Side-chain changes in a nanobody designed against a Burkholderiales DUF3253 protein

The target was a DUF3253 domain-containing protein from Burkholderiales: MRADDRREIEAIATAILGHLQTYPLAADSAAGVAQWWLGPPHDGASLHQVEQALEVLVARGVLRRLRLSDGGILYSQVLPTQQ

The starting nanobody, numbered sequentially along its chain, was: QVQLQESGGGLVQAGGSLRLSCAASGSIFSHFPNGWYRQAPGKEREFVAAILSGGRTNYADSVKGRFTISRDNAKNTVYLQMNSLKPEDTAVYYCAVRDFSIPYGLYWGQGTQVTVSS

Here is the predicted structure of the unmutated complex.
Amino acid sequence: MRADDRREIEAIATAILGHLQTYPLAADSAAGVAQWWLGPPHDGASLHQVEQALEVLVARGVLRRLRLSDGGILYSQVLPTQQ
Amino acid sequence: QVQLQESGGGLVQAGGSLRLSCAASGSIFSHFPNGWYRQAPGKEREFVAAILSGGRTNYADSVKGRFTISRDNAKNTVYLQMNSLKPEDTAVYYCAVRDFSIPYGLYWGQGTQVTVSS
């Protein structure tokens, strides 16, 4: 991943964390995050960029994945007091 | 429970305008994100627009510049102003509420038909 792309992915990840600071129990698919959690300037982020940002946060232990029965994935916060 | 009632659909010529409304019971739009989805025959339901916490808005690329979402907190109602309508905007339009206090909280209305003739 190029440095420019990494910085944009980090900015999206920071916006996701900001949403979770307001709504700690929120959980959504990557499409839902793109549609409902991110406004300007991140409202133009591609689904792939949003997925990359979510996966960065999973790798850091901030989010976890929940696999749905239809194969879909939801992302939710790993709450600090329960780690 | 949230109950959602859409209205304002109908038949309109290409280039025309419609305003959709969605009234909610049991919750208030000012505290939760609200939005619109649409579904054309034989296609999957797709995102159209949302009004987020704090009043920020988000739009599908296909409707940016043509559609405007807004909300009237006193009437507990969200609107979709649709301008410069195209035949490809023909769909059933659904009001939605995102409830971030519940994991994956998303509620739908019954839908209102919009038909754009050329």

All structures and effects on binding were computed, not measured, and reflect how a structure prediction model judged the interface.

The first trial made the change Gly35Phe in the binder's CDR1, and predicted binding was weaker. Glycine had only grazed the target's Trp36, and the variant could not be placed reliably. There may have been too little room for a ring, and the starting design remained the baseline.

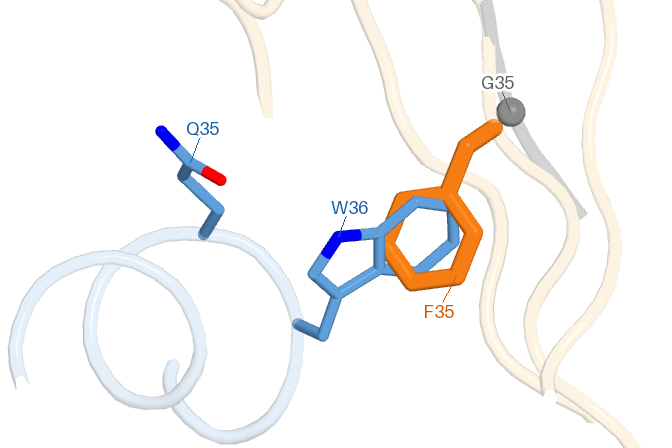
Gly35Phe overlaid on the earlier pose near target Gln35 and Trp36, with the old side chain gray, the new one orange and target residues blue. In every panel, a dashed line is a polar contact in that particular model; the text follows the consensus of the predictions, so the two can differ.

Pairing Gly35Ser in CDR1 with Ser53Thr in CDR2 gave a design inferior by the score. Ser53 had been hydrogen-bonded to the target's Tyr23. Threonine retained a hydroxyl, but both changes added bulk, and without a dependable structure neither could be singled out.

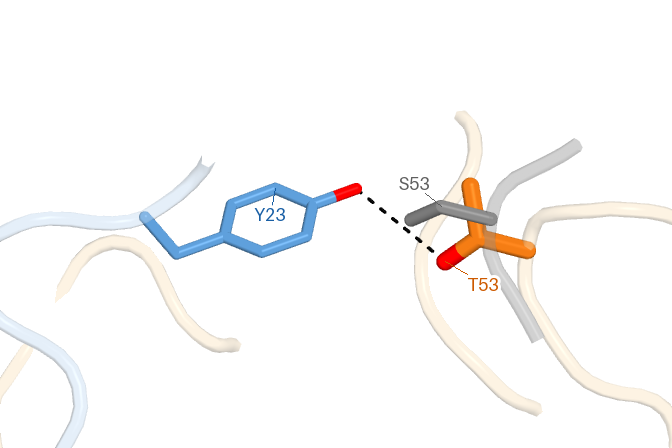
Ser53Thr beside target Tyr23.

With Phe100Leu in CDR3, computed binding went down. The phenyl ring had rested against the target's His19, Tyr23, Ala26, Trp36 and Trp37. The variant's placement was uncertain, but this largely aromatic patch plausibly suited a phenyl ring better than a branched aliphatic chain.

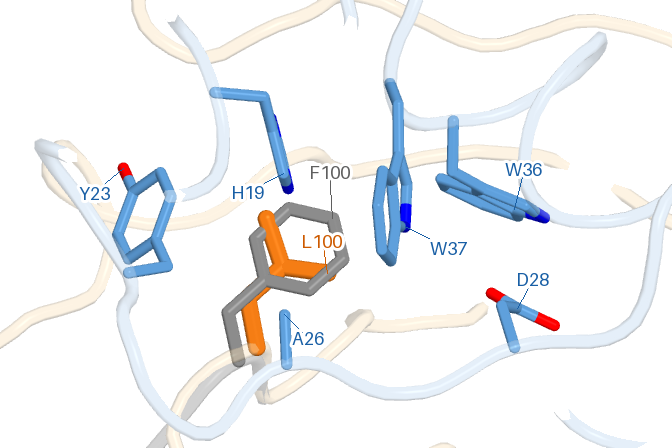
Phe100Leu among target His19, Tyr23, Ala26, Trp36 and Trp37.

Leu52Arg in CDR2 was tried together with Phe100Met, and predicted affinity decreased. Both original residues had touched the target's Trp36, and no trustworthy complex emerged. Either the new charge at a nonpolar contact or the loss of the ring could have been responsible.

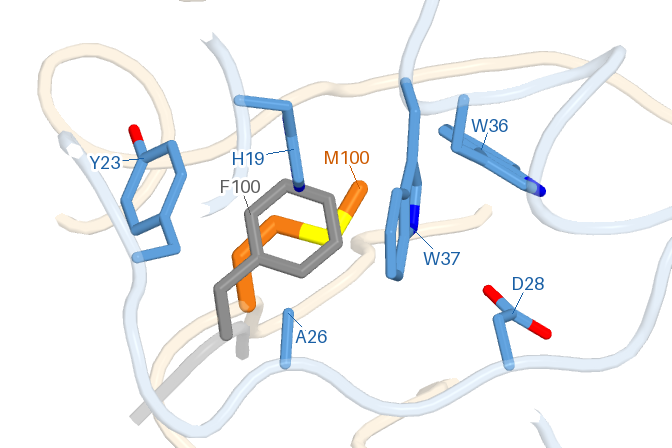
Phe100Met among target His19, Tyr23, Ala26, Trp36 and Trp37.

Arg98Tyr in CDR3 weakened predicted binding. Arginine had formed a salt bridge with the target's Asp28, hydrogen-bonded to the Ala27 backbone and lain against Trp36. The model found no convincing arrangement for the variant, perhaps because neutral tyrosine could not replace the charge pair.

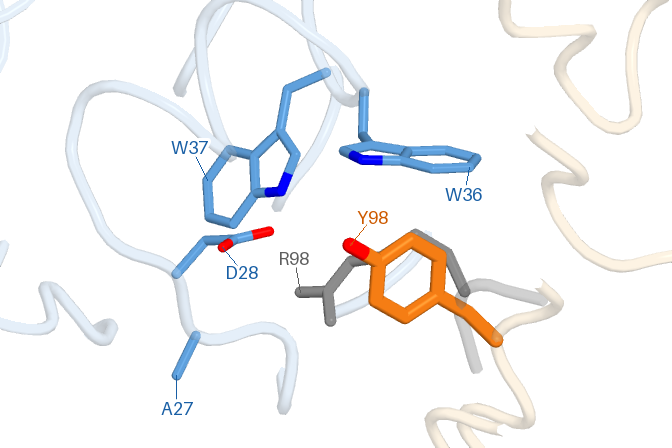
Arg98Tyr overlaid on the earlier pose, with target Ala27, Asp28, Trp36 and Trp37.

Ala50Met in CDR2 was inferior by the score. Alanine's methyl group had sat directly against the target's Trp36. A longer chain probably crowded the indole ring, although the variant's structure was too uncertain to show this.

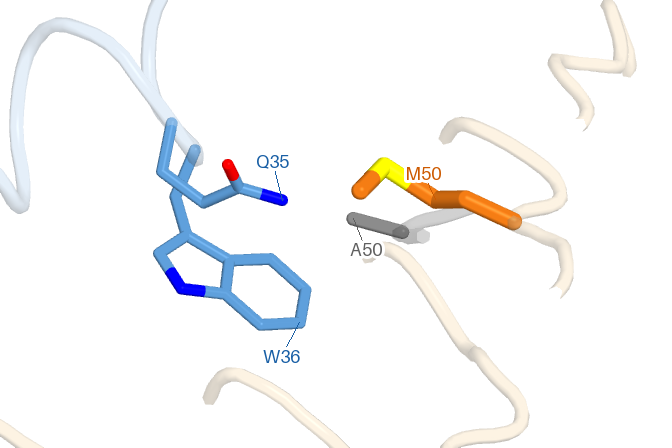
Ala50Met beside target Gln35 and Trp36.

Phe100Trp in CDR3 decreased predicted affinity. The starting phenyl ring had fitted among the target's His19, Tyr23, Trp36 and Trp37, whereas the variant had no dependable placement. Taken with leucine's result, this suggested that shape mattered as well as aromatic character.

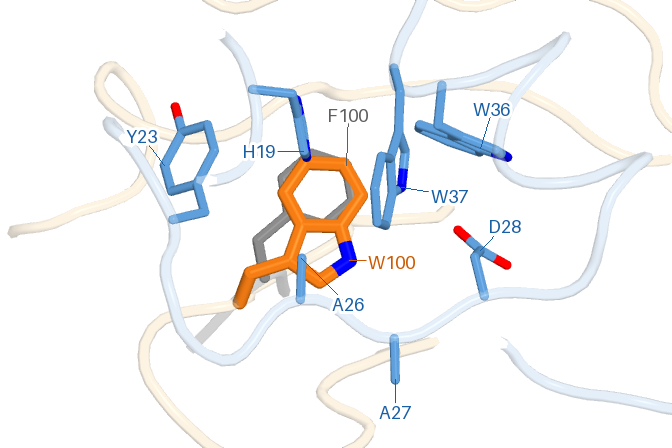
Phe100Trp among target His19, Tyr23, Ala26, Trp36 and Trp37.

With Ala50Tyr in CDR2, computed binding went down, and the starting design stayed as the baseline. A bulky ring replaced the methyl group that had touched the target's Trp36, and no reliable complex was found. Since neither a flexible chain nor an aromatic ring matched alanine, size seemed to be the constraint at this position.

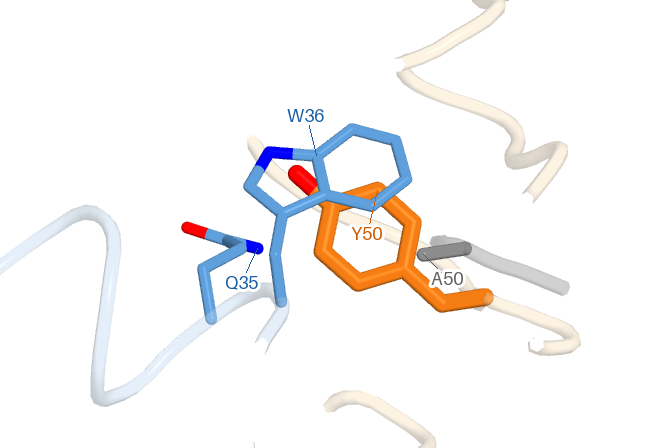
Ala50Tyr beside target Gln35 and Trp36.

Arg98Lys made predicted binding far stronger. Lysine kept the salt bridge to the target's Asp28 and the contact with Trp36, but gave up the hydrogen bond to Ala27. Elsewhere, the binder's Phe100 gained a backbone hydrogen bond with target Ala26, and its Leu106 came against Trp36. The smaller charged group may have let CDR3 settle more closely while preserving the ion pair. This design became the baseline.

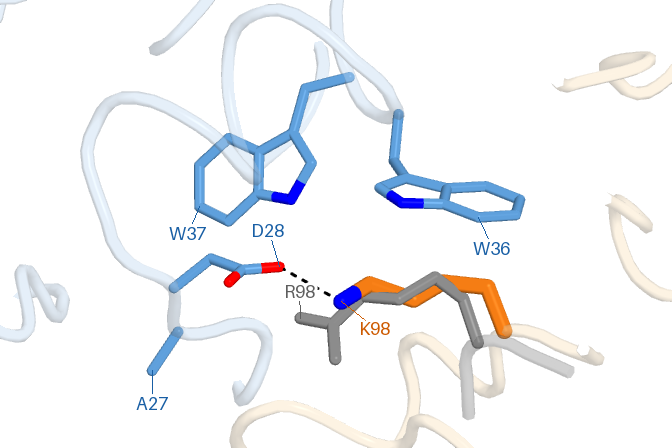
Arg98Lys with target Ala27, Asp28, Trp36 and Trp37.

Leu52Phe in CDR2 and Tyr104Ile in CDR3 came together, and predicted affinity increased. Phe52 met the target's Trp36, as leucine had. Ile104 kept the backbone hydrogen bond with target Ala27 and made a nonpolar contact with Leu74, which tyrosine lacked in the baseline. The binder's Arg56 took over from Asn58 in bonding to the target's Leu38 backbone and also reached Gly39, while Phe100 lost its hold on target Ala26 and Trp37. The gain could not be divided between the changes, and both were carried forward.

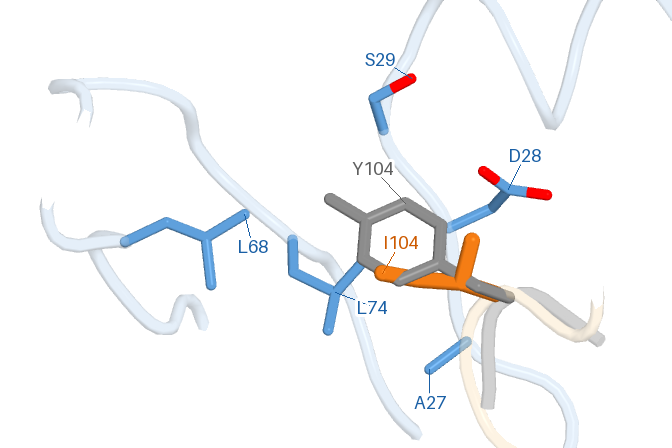
Tyr104Ile with target Ala27, Asp28, Ser29, Leu68 and Leu74.

Pro103Ile in CDR3 proved inferior by the score. Both residues leaned on the target's Ala27, so the contacts did not explain the difference. Proline's restricted backbone may have helped to hold the loop in shape.

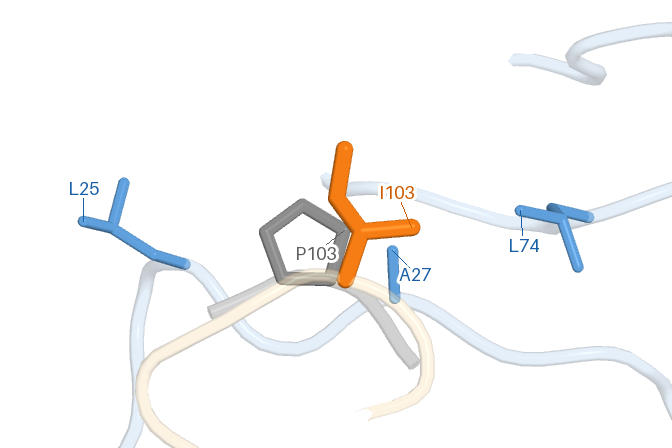
Pro103Ile near target Leu25, Ala27 and Leu74.

After Phe100Val, predicted binding was weaker. Valine still touched the target's His19 and Tyr23, and its backbone hydrogen-bonded to His19, but it no longer reached Trp36. The binder's Ser101 gained a contact with target Tyr23 and a backbone hydrogen bond with target Ala26, which apparently did not make up for the missing ring.

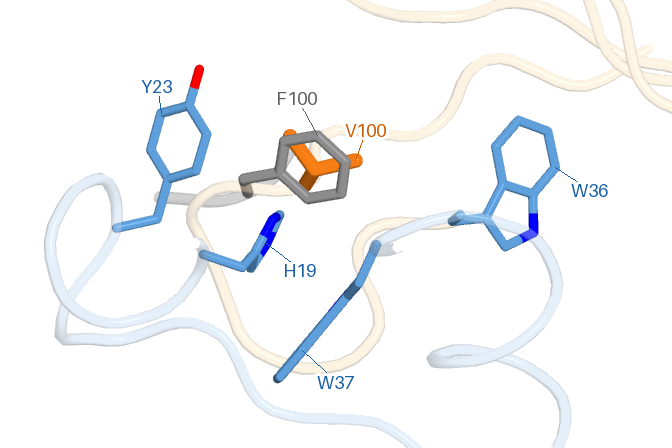
Phe100Val with target His19, Tyr23, Trp36 and Trp37.

When Arg56Pro in CDR2 was combined with Phe100Ser, computed binding went down sharply. Proline stayed against the target's Pro40 but lost arginine's hydrogen bond to Leu38 and its contact with Gly39. The small, polar serine kept target Tyr23 but let go of His19 and Trp36. New contacts from the binder's Phe52 to target Leu38 and Gly39, and from its Asn58 to the target's Ala34 backbone, did not compensate. Both changes may have contributed.

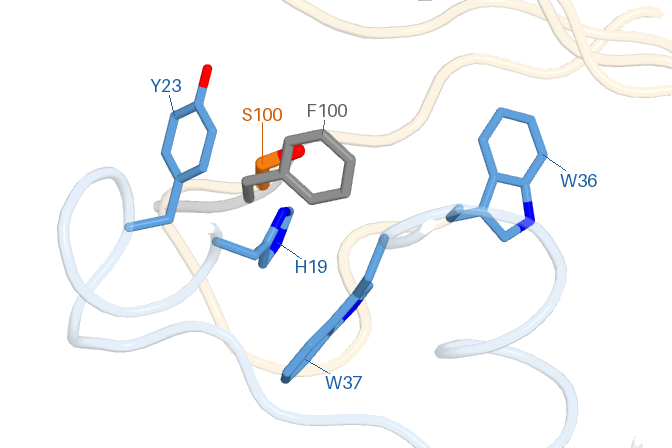
Phe100Ser with target His19, Tyr23, Trp36 and Trp37.

Ser101Asn in CDR3 left predicted affinity essentially unchanged. Serine had only skimmed the target's Leu25, and asparagine lay just as loosely by Tyr23 and Leu25. Exchanging small polar residues at the rim seemed to matter little, and the baseline was kept.

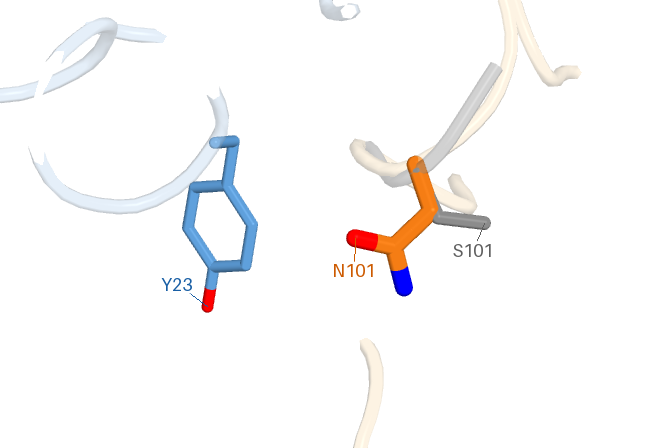
Ser101Asn near target Tyr23.

With Phe52Ile, predicted affinity decreased. Isoleucine still met the target's Trp36, and the binder's Phe100 regained target Trp37, but Arg56 lost its hydrogen bond to the target's Leu38 backbone. The broader phenyl ring may have supported the arrangement of CDR2 better than an aliphatic chain.

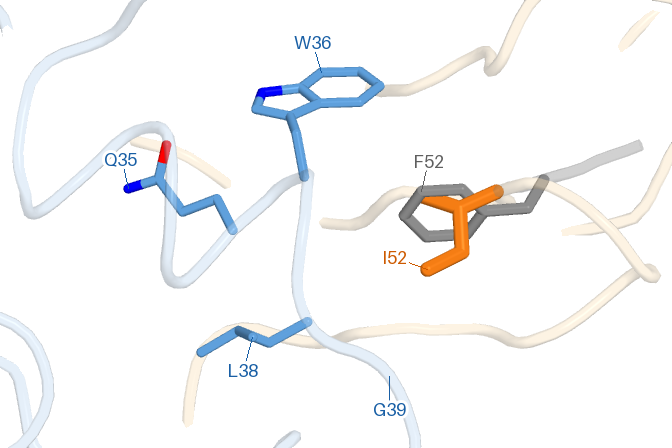
Phe52Ile with target Gln35, Trp36, Leu38 and Gly39.

Asn34Ile in CDR1 was superior by the score and entered the baseline. Neither residue made more than glancing contact with the target's Trp36, so direct contacts offered no explanation. The binder's Phe100 recovered its contact with target Trp37, suggesting an indirect effect, perhaps from the nonpolar, branched residue steadying the nanobody's own structure.

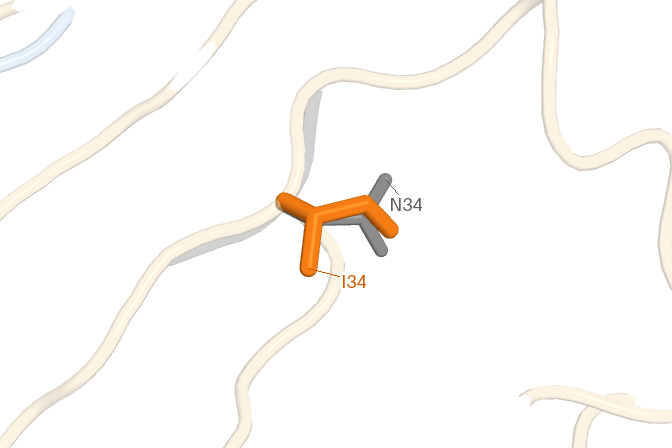
Asn34Ile, with no target residue near enough to be drawn.

Lys98Leu made predicted binding far weaker. Lysine had paired with the target's Asp28 while lying along Trp36, and the variant could not be positioned with confidence. Leucine offered hydrocarbon but no charge, so this result, like tyrosine's, pointed to the importance of the salt bridge.

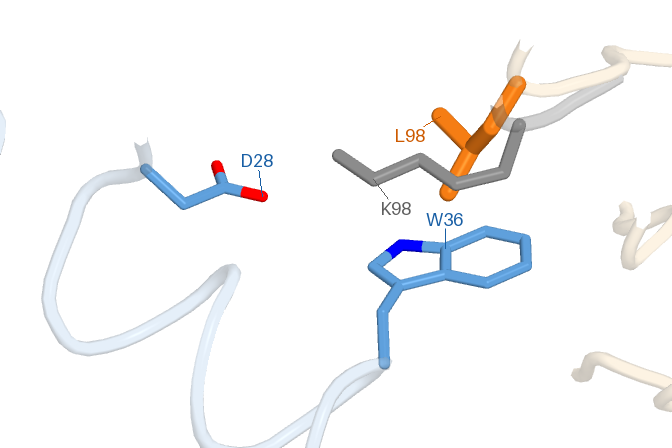
Lys98Leu overlaid on the earlier pose, with target Asp28 and Trp36.

The best design carried Asn34Ile, Leu52Phe, Arg98Lys and Tyr104Ile. Its interface was modelled with confidence, and its predicted binding was far stronger than at the start. Its sequence was: QVQLQESGGGLVQAGGSLRLSCAASGSIFSHFPIGWYRQAPGKEREFVAAIFSGGRTNYADSVKGRFTISRDNAKNTVYLQMNSLKPEDTAVYYCAVKDFSIPIGLYWGQGTQVTVSS

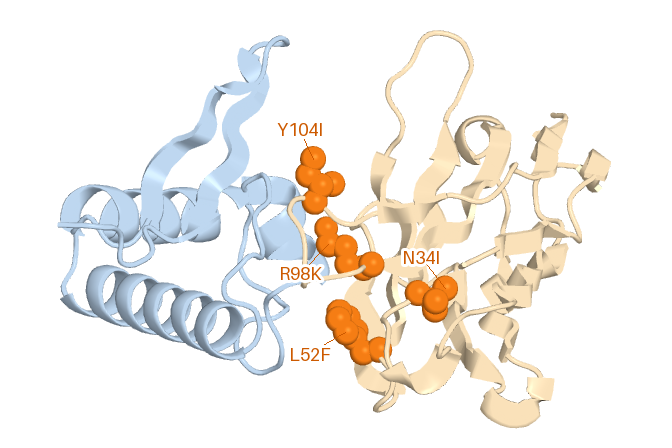
The final complex, with the target pale blue, the binder pale orange and side chains that differ from the start as orange spheres.

The predictions favored a binder that surrounded the target's Trp36, here with Pro33, Tyr37, Phe47, Ala50, Phe52, Lys98, Phe100 and Leu106. Binder position 98 called for a positive charge facing target Asp28, with lysine well ahead of arginine. Phenylalanine was preferred at 100, against the target's aromatic patch, and over isoleucine at 52. Position 50 was best left as alanine, 35 as glycine and 103 as proline, while isoleucine helped at 34. Around this core, the binder's Arg56, Asn58 and Ile104 hydrogen-bonded to the target backbone at Leu38, Gln35 and Ala27, respectively. The predictions disfavored added bulk at 35 or 50, a neutral residue at 98, and either a larger ring or a nonaromatic side chain at 100.